Designing a minibinder against an Rrf2 family protein

The target is an Rrf2 family protein from Petrotogaceae.

Target sequence: MGLTVKSSYALRALYELALFHKNGVKRVSINELSAKQKIPKDFLEKIFSELREYKIVDSVRGRYGGYALSRKPEDLKLSEVIYILDRPFQSYECVVTGKCETLGSECAVGYVWKKINTILMSELSKITLADLLKIGEKLELMGGNTVEEKINNADERRG

Starting binder: GEEEEETAAILKEARKLIRKFAKKGKKSGLEKEVDELIDDFRETIKQADDAKQARKIFEMYTRLILAVLGLDSVDDVLNQ

Modelled complex:
């Protein structure tokens, strides 16, 4: 639920893909995404295969092939990524059906998890890939200034 | 052919469910949030490559919209 390793890798790869698209690069190879985000190639291939099934990304075969976003970053909600890739959600299928062998109906623990998941998915539906790009840009500007200031302050050793 | 008929049936089912989601969103005071997902649903499912992908898209948006509405199943929407 939430940010598993798989979902985290997926969001980081999609973030990178959106940056490439913003800079005019239509398609990006798995090798390039893997190298940029330090994600194992085989894992990333499985992730993008699943995302393709829901039209989050498209693939193009060939020498200059790769992956591209199927929709604009402002139209891609984080809830879509979590829905597709959250493998721990298989226990929620039992909760969704409303049947528990032990109780013959909904159980208290299942009810709480279903409620929490509903809240989580609703909040994730308010956040887009474009929102992530804006956050990343803001953090990069703040981080860059801080690093330069710390380097200058560390020059005390020369005095 | 058969593939085209299956895709058309999925699209028809989606349009029917979208109308019910729109009514529930308006009644619940969540029209903006629901309508944004409805727009995504409508546009994405039209771009589906085949019936299998259309069904996956249909299932995903149905569950996302139910989550925004705070509902457990489609049956809860049918009681409008």
């Amino acid at each position: 639920m939430g940010l598993t390793v798989k979902s985290s890798y997926a969001l980081r790869a999609l973030y990178e893909l959106a940056l490439f698209h913003k800079n005019g690069v239509k398609r990006v190879s798995i090798n390039e995404l893997s190298a940029k985000q330090k994600i194992p190639k085989d894992f990333l291939e499985k992730i993008f295969s699943e995302l393709r099934e829901y039209k989050i990304v498209d693939s193009v075969r060939g020498r200059y092939g790769g992956y591209a976003l199927s929709r604009k970053p402002e139209d891609l909600k984080l809830s879509e990524v979590i829905y597709i890739l959250d493998r721990p959600f298989q226990s929620y299928e039992c909760v969704v059906t409303g049947k528990c062998e032990t109780l013959g109906s909904e159980c208290a623990v299942g009810y709480v998890w279903k409620k929490i998941n509903t809240i989580l998915m609703s909040e994730l539906s308010k956040i887009t890939l474009a929102d992530l790009l804006k956050i990343g840009e803001k953090l990069e500007l703040m981080g860059g200034n801080t690093v330069e200031e710390k380097i200058n302050n560390a020059d005390e050793r020369r005095g | 052919g058969e593939e085209e008929e299956e895709t058309a049936a999925i699209l028809k089912e989606a349009r029917k469910l979208i109308r019910k989601f729109a009514k529930k969103g308006k009644k619940s005071g969540l029209e903006k949030e629901v309508d944004e997902l409805i727009d995504d649903f409508r546009e994405t499912i039209k771009q589906a490559d085949d019936a299998k992908q259309a069904r996956k898209i249909f299932e995903m948006y149905t569950r996302l919209i139910l989550a925004v509405l705070g509902l457990d199943s489609v049956d809860d929407v049918l009681n409008q």

Every structure here is a model of the target with the binder, and every binding outcome is predicted from those models, not measured.

1. Binder K56, in helix 3, rests against target E53 and Y54 and forms a salt bridge with E53. What does the replacement K56Y do? It gives a predicted loss against the starting design. Tyrosine touches both neighbors but cannot form the salt bridge, which suggests that the charge matters here.

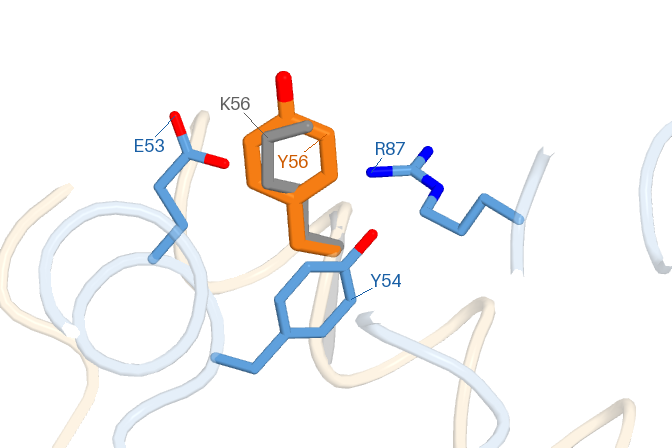
K56Y is shown with the old side chain in gray, the new one in orange, and target E53, Y54 and R87 in blue. In every panel, a dashed line is a polar contact in that particular model; the description keeps to bonds found in a majority of the models.

2. In binder helix 2, E33 has no steady target contact and E36 only grazes target K77. How do E33Q and E36D fare together? The pair is superior by the score and becomes the running best. Q33 hydrogen-bonds to the backbone of target S122, and the shorter D36 forms a salt bridge with K77. Either new contact, or both, could account for the gain.

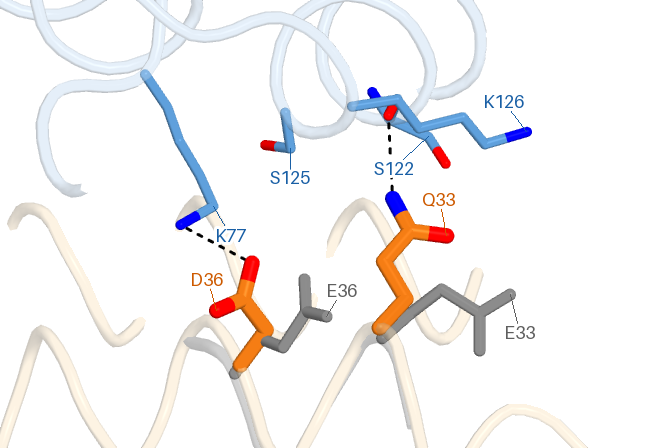
E33Q and E36D appear with target K77, S122, S125 and K126.

3. Binder Q53, in helix 3, hydrogen-bonds to the backbone of target R52 and lies against target K55. What follows from Q53K? A large predicted loss follows. The binder can no longer be placed reliably on the target, perhaps because R52 and K55 repel the added positive charge.

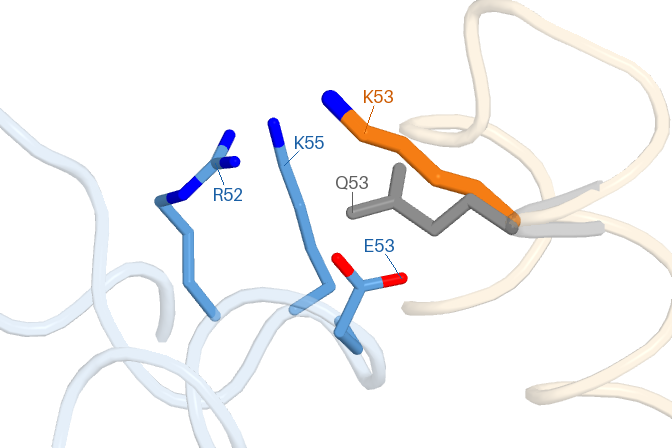
Q53K is laid onto the earlier design's pose, beside target R52, E53 and K55.

4. What if Q53S alters that same backbone-binding residue, while R63K changes a helix 3 residue lying on target Y83? The variant is inferior by the score. K63 stays on Y83, while S53 bonds to the backbone of target E53 and gives up R52 and K55. Serine may be too short, though this step does not separate the two replacements.

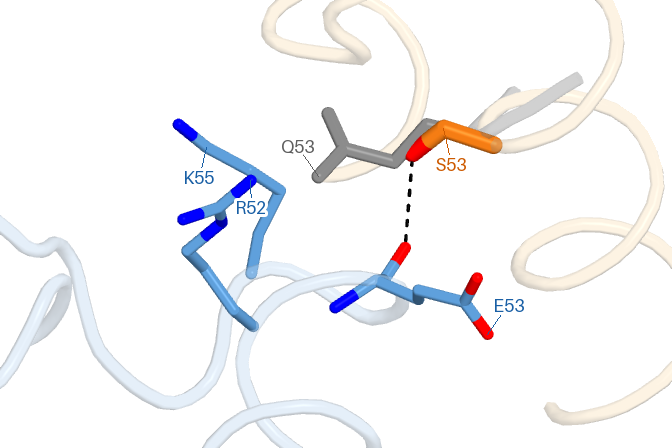
Q53S is shown with target R52, E53 and K55.

5. Binder D49, in the loop before helix 3, forms a salt bridge with target K55 but sits near the like charge of target D58. How does D49P compare? It is far inferior by the score. Proline makes no steady contact, and although binder Q47 now meets K55, the binder loses its D36 salt bridge and the Q53 bond to target R52. A stiffer loop may shift both adjoining helices.

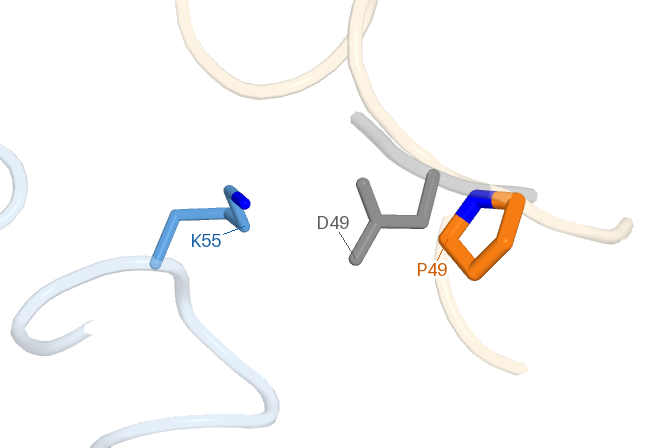
D49P appears beside target K55.

6. Binder D40, in helix 2, pairs with target K77 close to the acidic target residues D75 and E80. What happens when D40T joins Q53W, which replaces the glutamine bonded to target R52? The predicted loss is large. T40 only brushes the target, while W53 bonds to the backbone of target E53 and lies on K55. Binder L37 and T44 lose packing, so helix 2 probably sits less well, through either replacement or both.

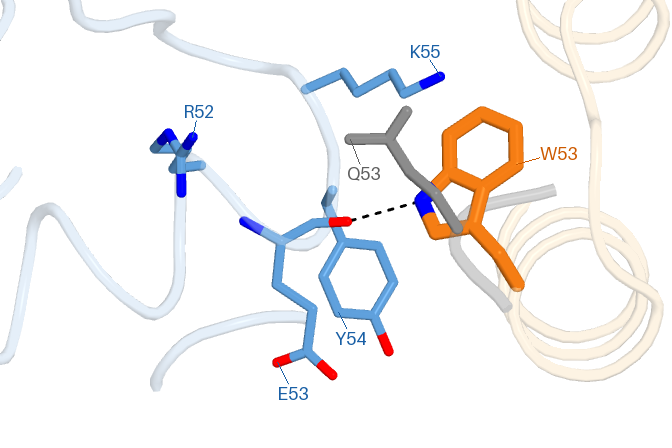
Q53W is drawn with target R52, E53, Y54 and K55.

7. Binder R63 leans on target Y83. What does R63M change? The score is about level, and the running best keeps R63. Methionine covers the same ring, suggesting that a long side chain serves here even without a charge.

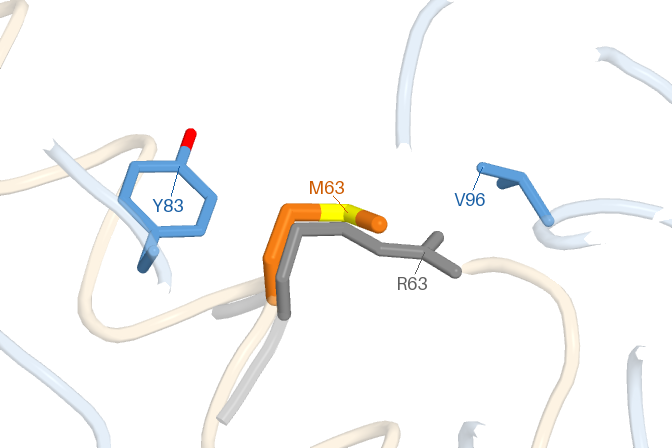
R63M is shown with target Y83 and V96.

8. In binder helix 3, I57 touches target Y54 and K55, and M60 nestles among target Y54, E80, Y83 and I84. What comes of I57T with M60F? The result is far inferior by the score, and no dependable arrangement of the complex emerges. Threonine offers less nonpolar surface, and a rigid ring may not fit where methionine bends, but neither replacement is tested alone.

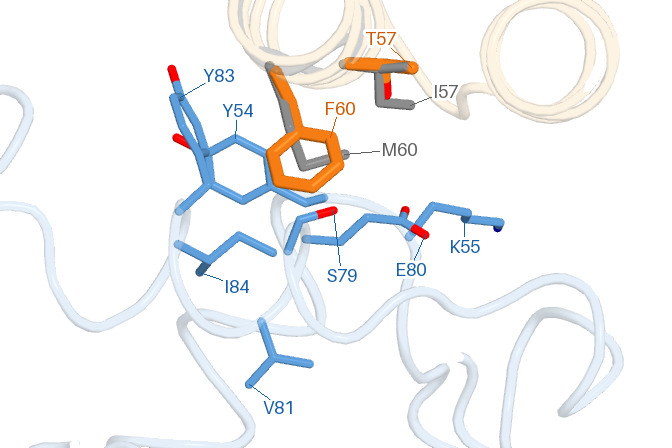
I57T and M60F are laid onto the earlier design's pose, near target Y54, K55, E80, Y83 and I84.

9. Binder Y61, also in helix 3, hydrogen-bonds to target R71 and E80 and presses against E80. How does Y61Q do? It brings a large predicted loss. Glutamine keeps only the bond to E80, and a new contact between binder A67 and target M121 does not compensate. Tyrosine probably supplies both the reach and the packing surface this site needs.

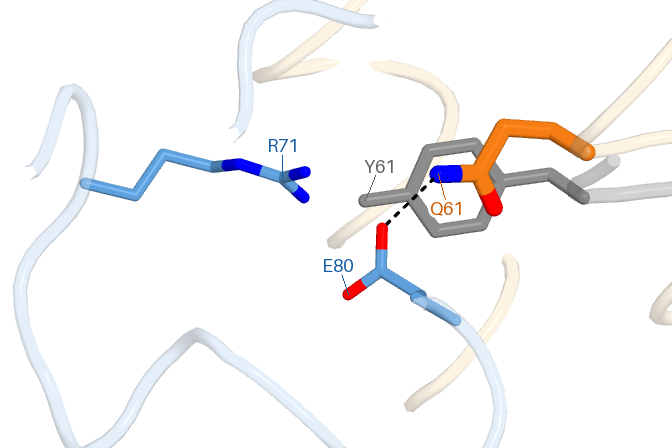
Y61Q appears with target R71 and E80.

10. Q53N shortens the binder amide that reaches target R52 and K55. What is the effect? By the score, it is inferior. Asparagine merely skims target E53, so glutamine's extra carbon seems necessary to reach the target backbone.

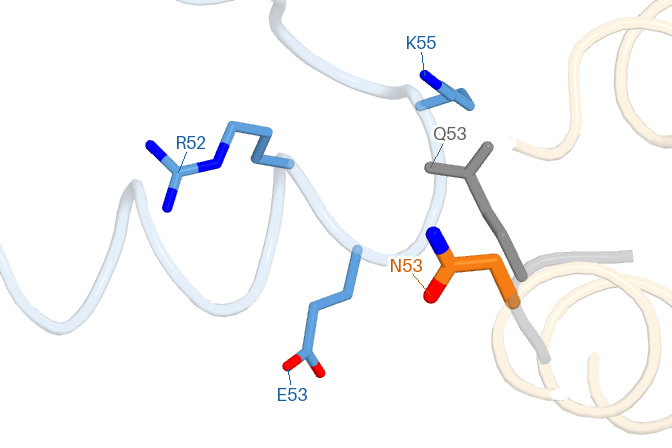
Q53N is drawn with target R52, E53 and K55.

11. Binder Q33 bonds to the backbone of target S122, and binder D40 pairs with target K77 near two acids. Where do Q33H and D40M lead? They lead to a predicted loss. H33 rests on target K126, and M40 on target D75 and K77. Trading a hydrogen bond and a salt bridge for packing may be the cost, though each replacement's share is unknown.

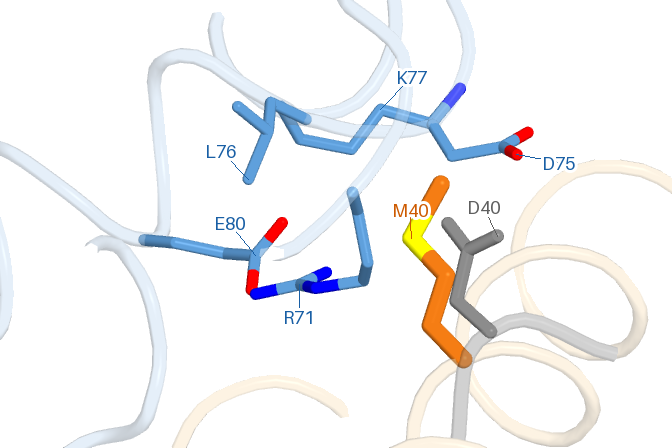
D40M is shown with target R71, D75, K77 and E80.

12. What does D40N do at that same binder position, paired with target K77 and close to target D75 and E80? It yields a predicted gain and joins the running best. N40 gives up the salt bridge but hydrogen-bonds to E80 and to the backbone of D75. The likely reason is that asparagine removes the repulsion and adds a hydrogen-bond donor of nearly the same shape. Threonine and methionine also remove the charge but make neither bond.

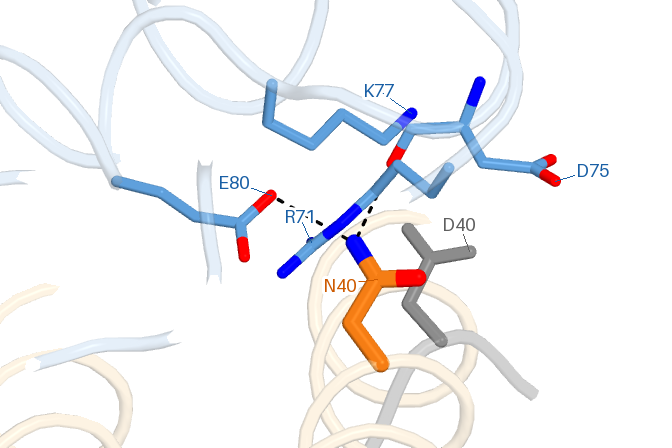
D40N appears with target R71, D75, K77 and E80.

13. In helix 3, binder R63 now hydrogen-bonds to target Y83 as well as lying on it, and binder V68 touches target M121 and S122. How do R63P and V68I compare? Together they are inferior by the score. P63 touches Y83 without the bond, and I68 keeps only M121. Proline may distort the helix, although the bulkier isoleucine could also contribute.

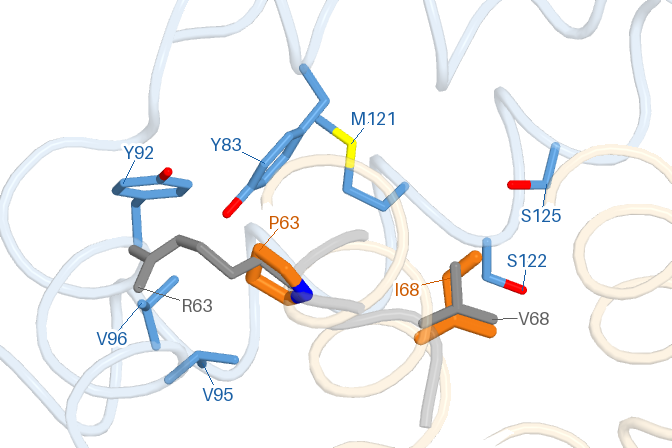
R63P and V68I are drawn with target Y83, M121 and S122, among others.

14. Binder K46, in helix 2, has no steady target contact, while binder A67, in helix 3, touches target M121 and bonds through its backbone to target T118. What do K46L and A67S bring? The score hardly moves, and neither is kept. L46 remains out of contact, and S67 bonds to target N117 instead, possibly an even exchange.

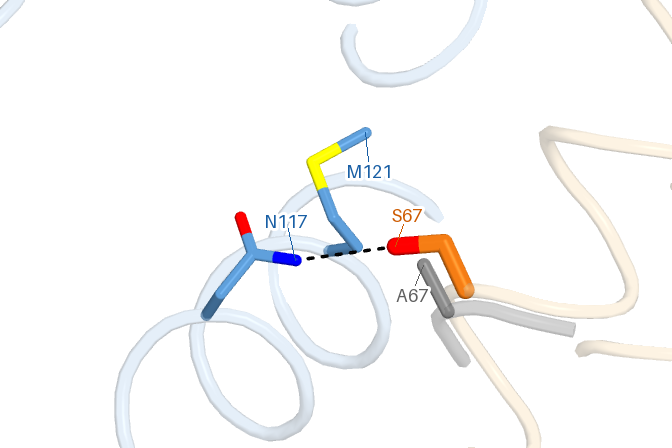
A67S is shown with target N117 and M121.

15. Binder T7 lies in helix 1 and makes no lasting contact with the target. Does T7K matter? The prediction is essentially unchanged, so T7 stays. Lysine finds no partner either, which probably explains the tie.

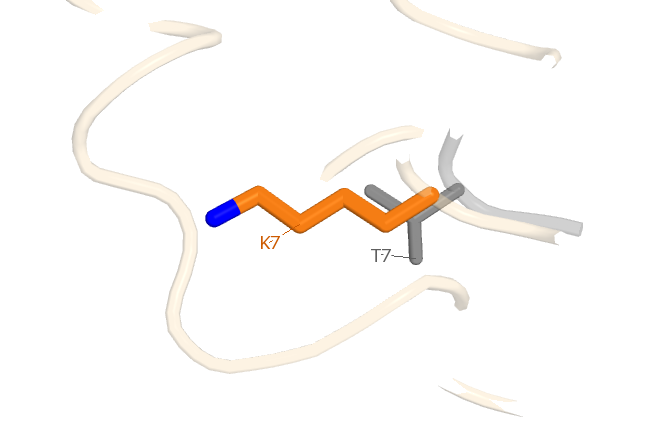
T7K is shown with no target residue near enough to draw.

16. Binder I57 sits on target Y54, and binder R63 bonds to target Y83. What results from I57F with R63L? A large predicted loss results. F57 touches target Y54 and K55, L63 reaches target Y83, S91, Y92 and V95, and nearby binder residues add packing on Y92 and V95. Yet binder T44 loses target K55, and Q53 loses its bond to target R52. One or both replacements may pull the binder away from more valuable contacts.

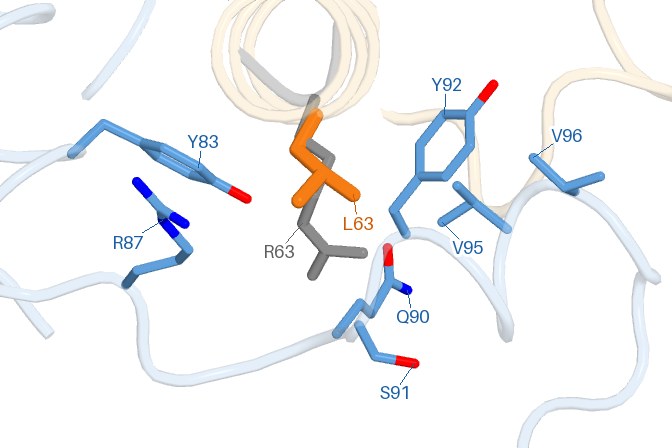
R63L appears with target residues including Y83, S91, Y92 and V95.

17. What if A67S, at the binder position contacting target T118 and M121, comes with E5K, at a helix 1 position with no steady contact? The pair roughly ties with the running best and is not carried forward. K5 finds no partner, while S67 bonds to target N117 and keeps M121. As in step 14, serine seems tolerated without clear benefit.

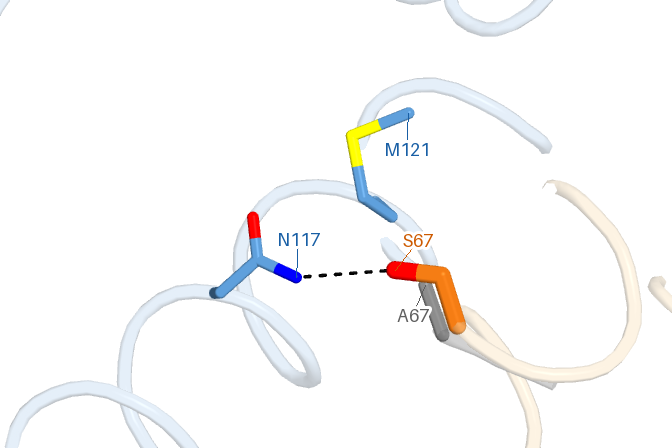
A67S is drawn beside target N117 and M121.

The overall best design comes from step 12 and carries E33Q, E36D and D40N. It is far superior to the start by the score, and its interface is predicted with confidence.

Final binder: GEEEEETAAILKEARKLIRKFAKKGKKSGLEKQVDDLIDNFRETIKQADDAKQARKIFEMYTRLILAVLGLDSVDDVLNQ

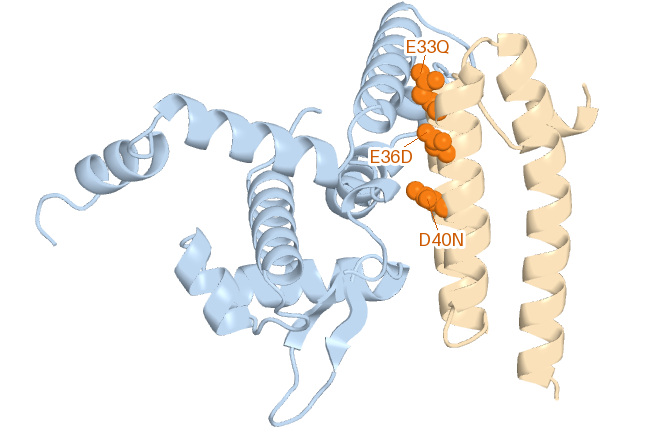
The final complex shows the target in pale blue and the binder in pale orange, with side chains that differ from the start as orange spheres.

Against this target, the predictions favor a binder whose helix 3 lays nonpolar I57, M60 and L64 across target Y54, Y83, I84 and M121, with small A67 and V68 also on M121. Polar side chains of suitable length flank this patch: tyrosine at binder position 61 for target R71 and E80, and glutamine at 53 for the backbone of target R52 and E53. Binder position 63 accepts arginine or methionine against Y83.

In helix 2, they favor asparagine at 40 beside target D75 and E80, and the pair Q33 and D36, with D36 meeting target K77. They also favor keeping the salt bridges from binder D49 to target K55 and from binder K56 to target E53.

The predictions argue against proline at binder position 49 and against every alternative tried at 53. Proline at 63 and phenylalanine at 57 or 60 also look risky, though each appears only in a pair. The replacements tried away from the interface offer no predicted gain.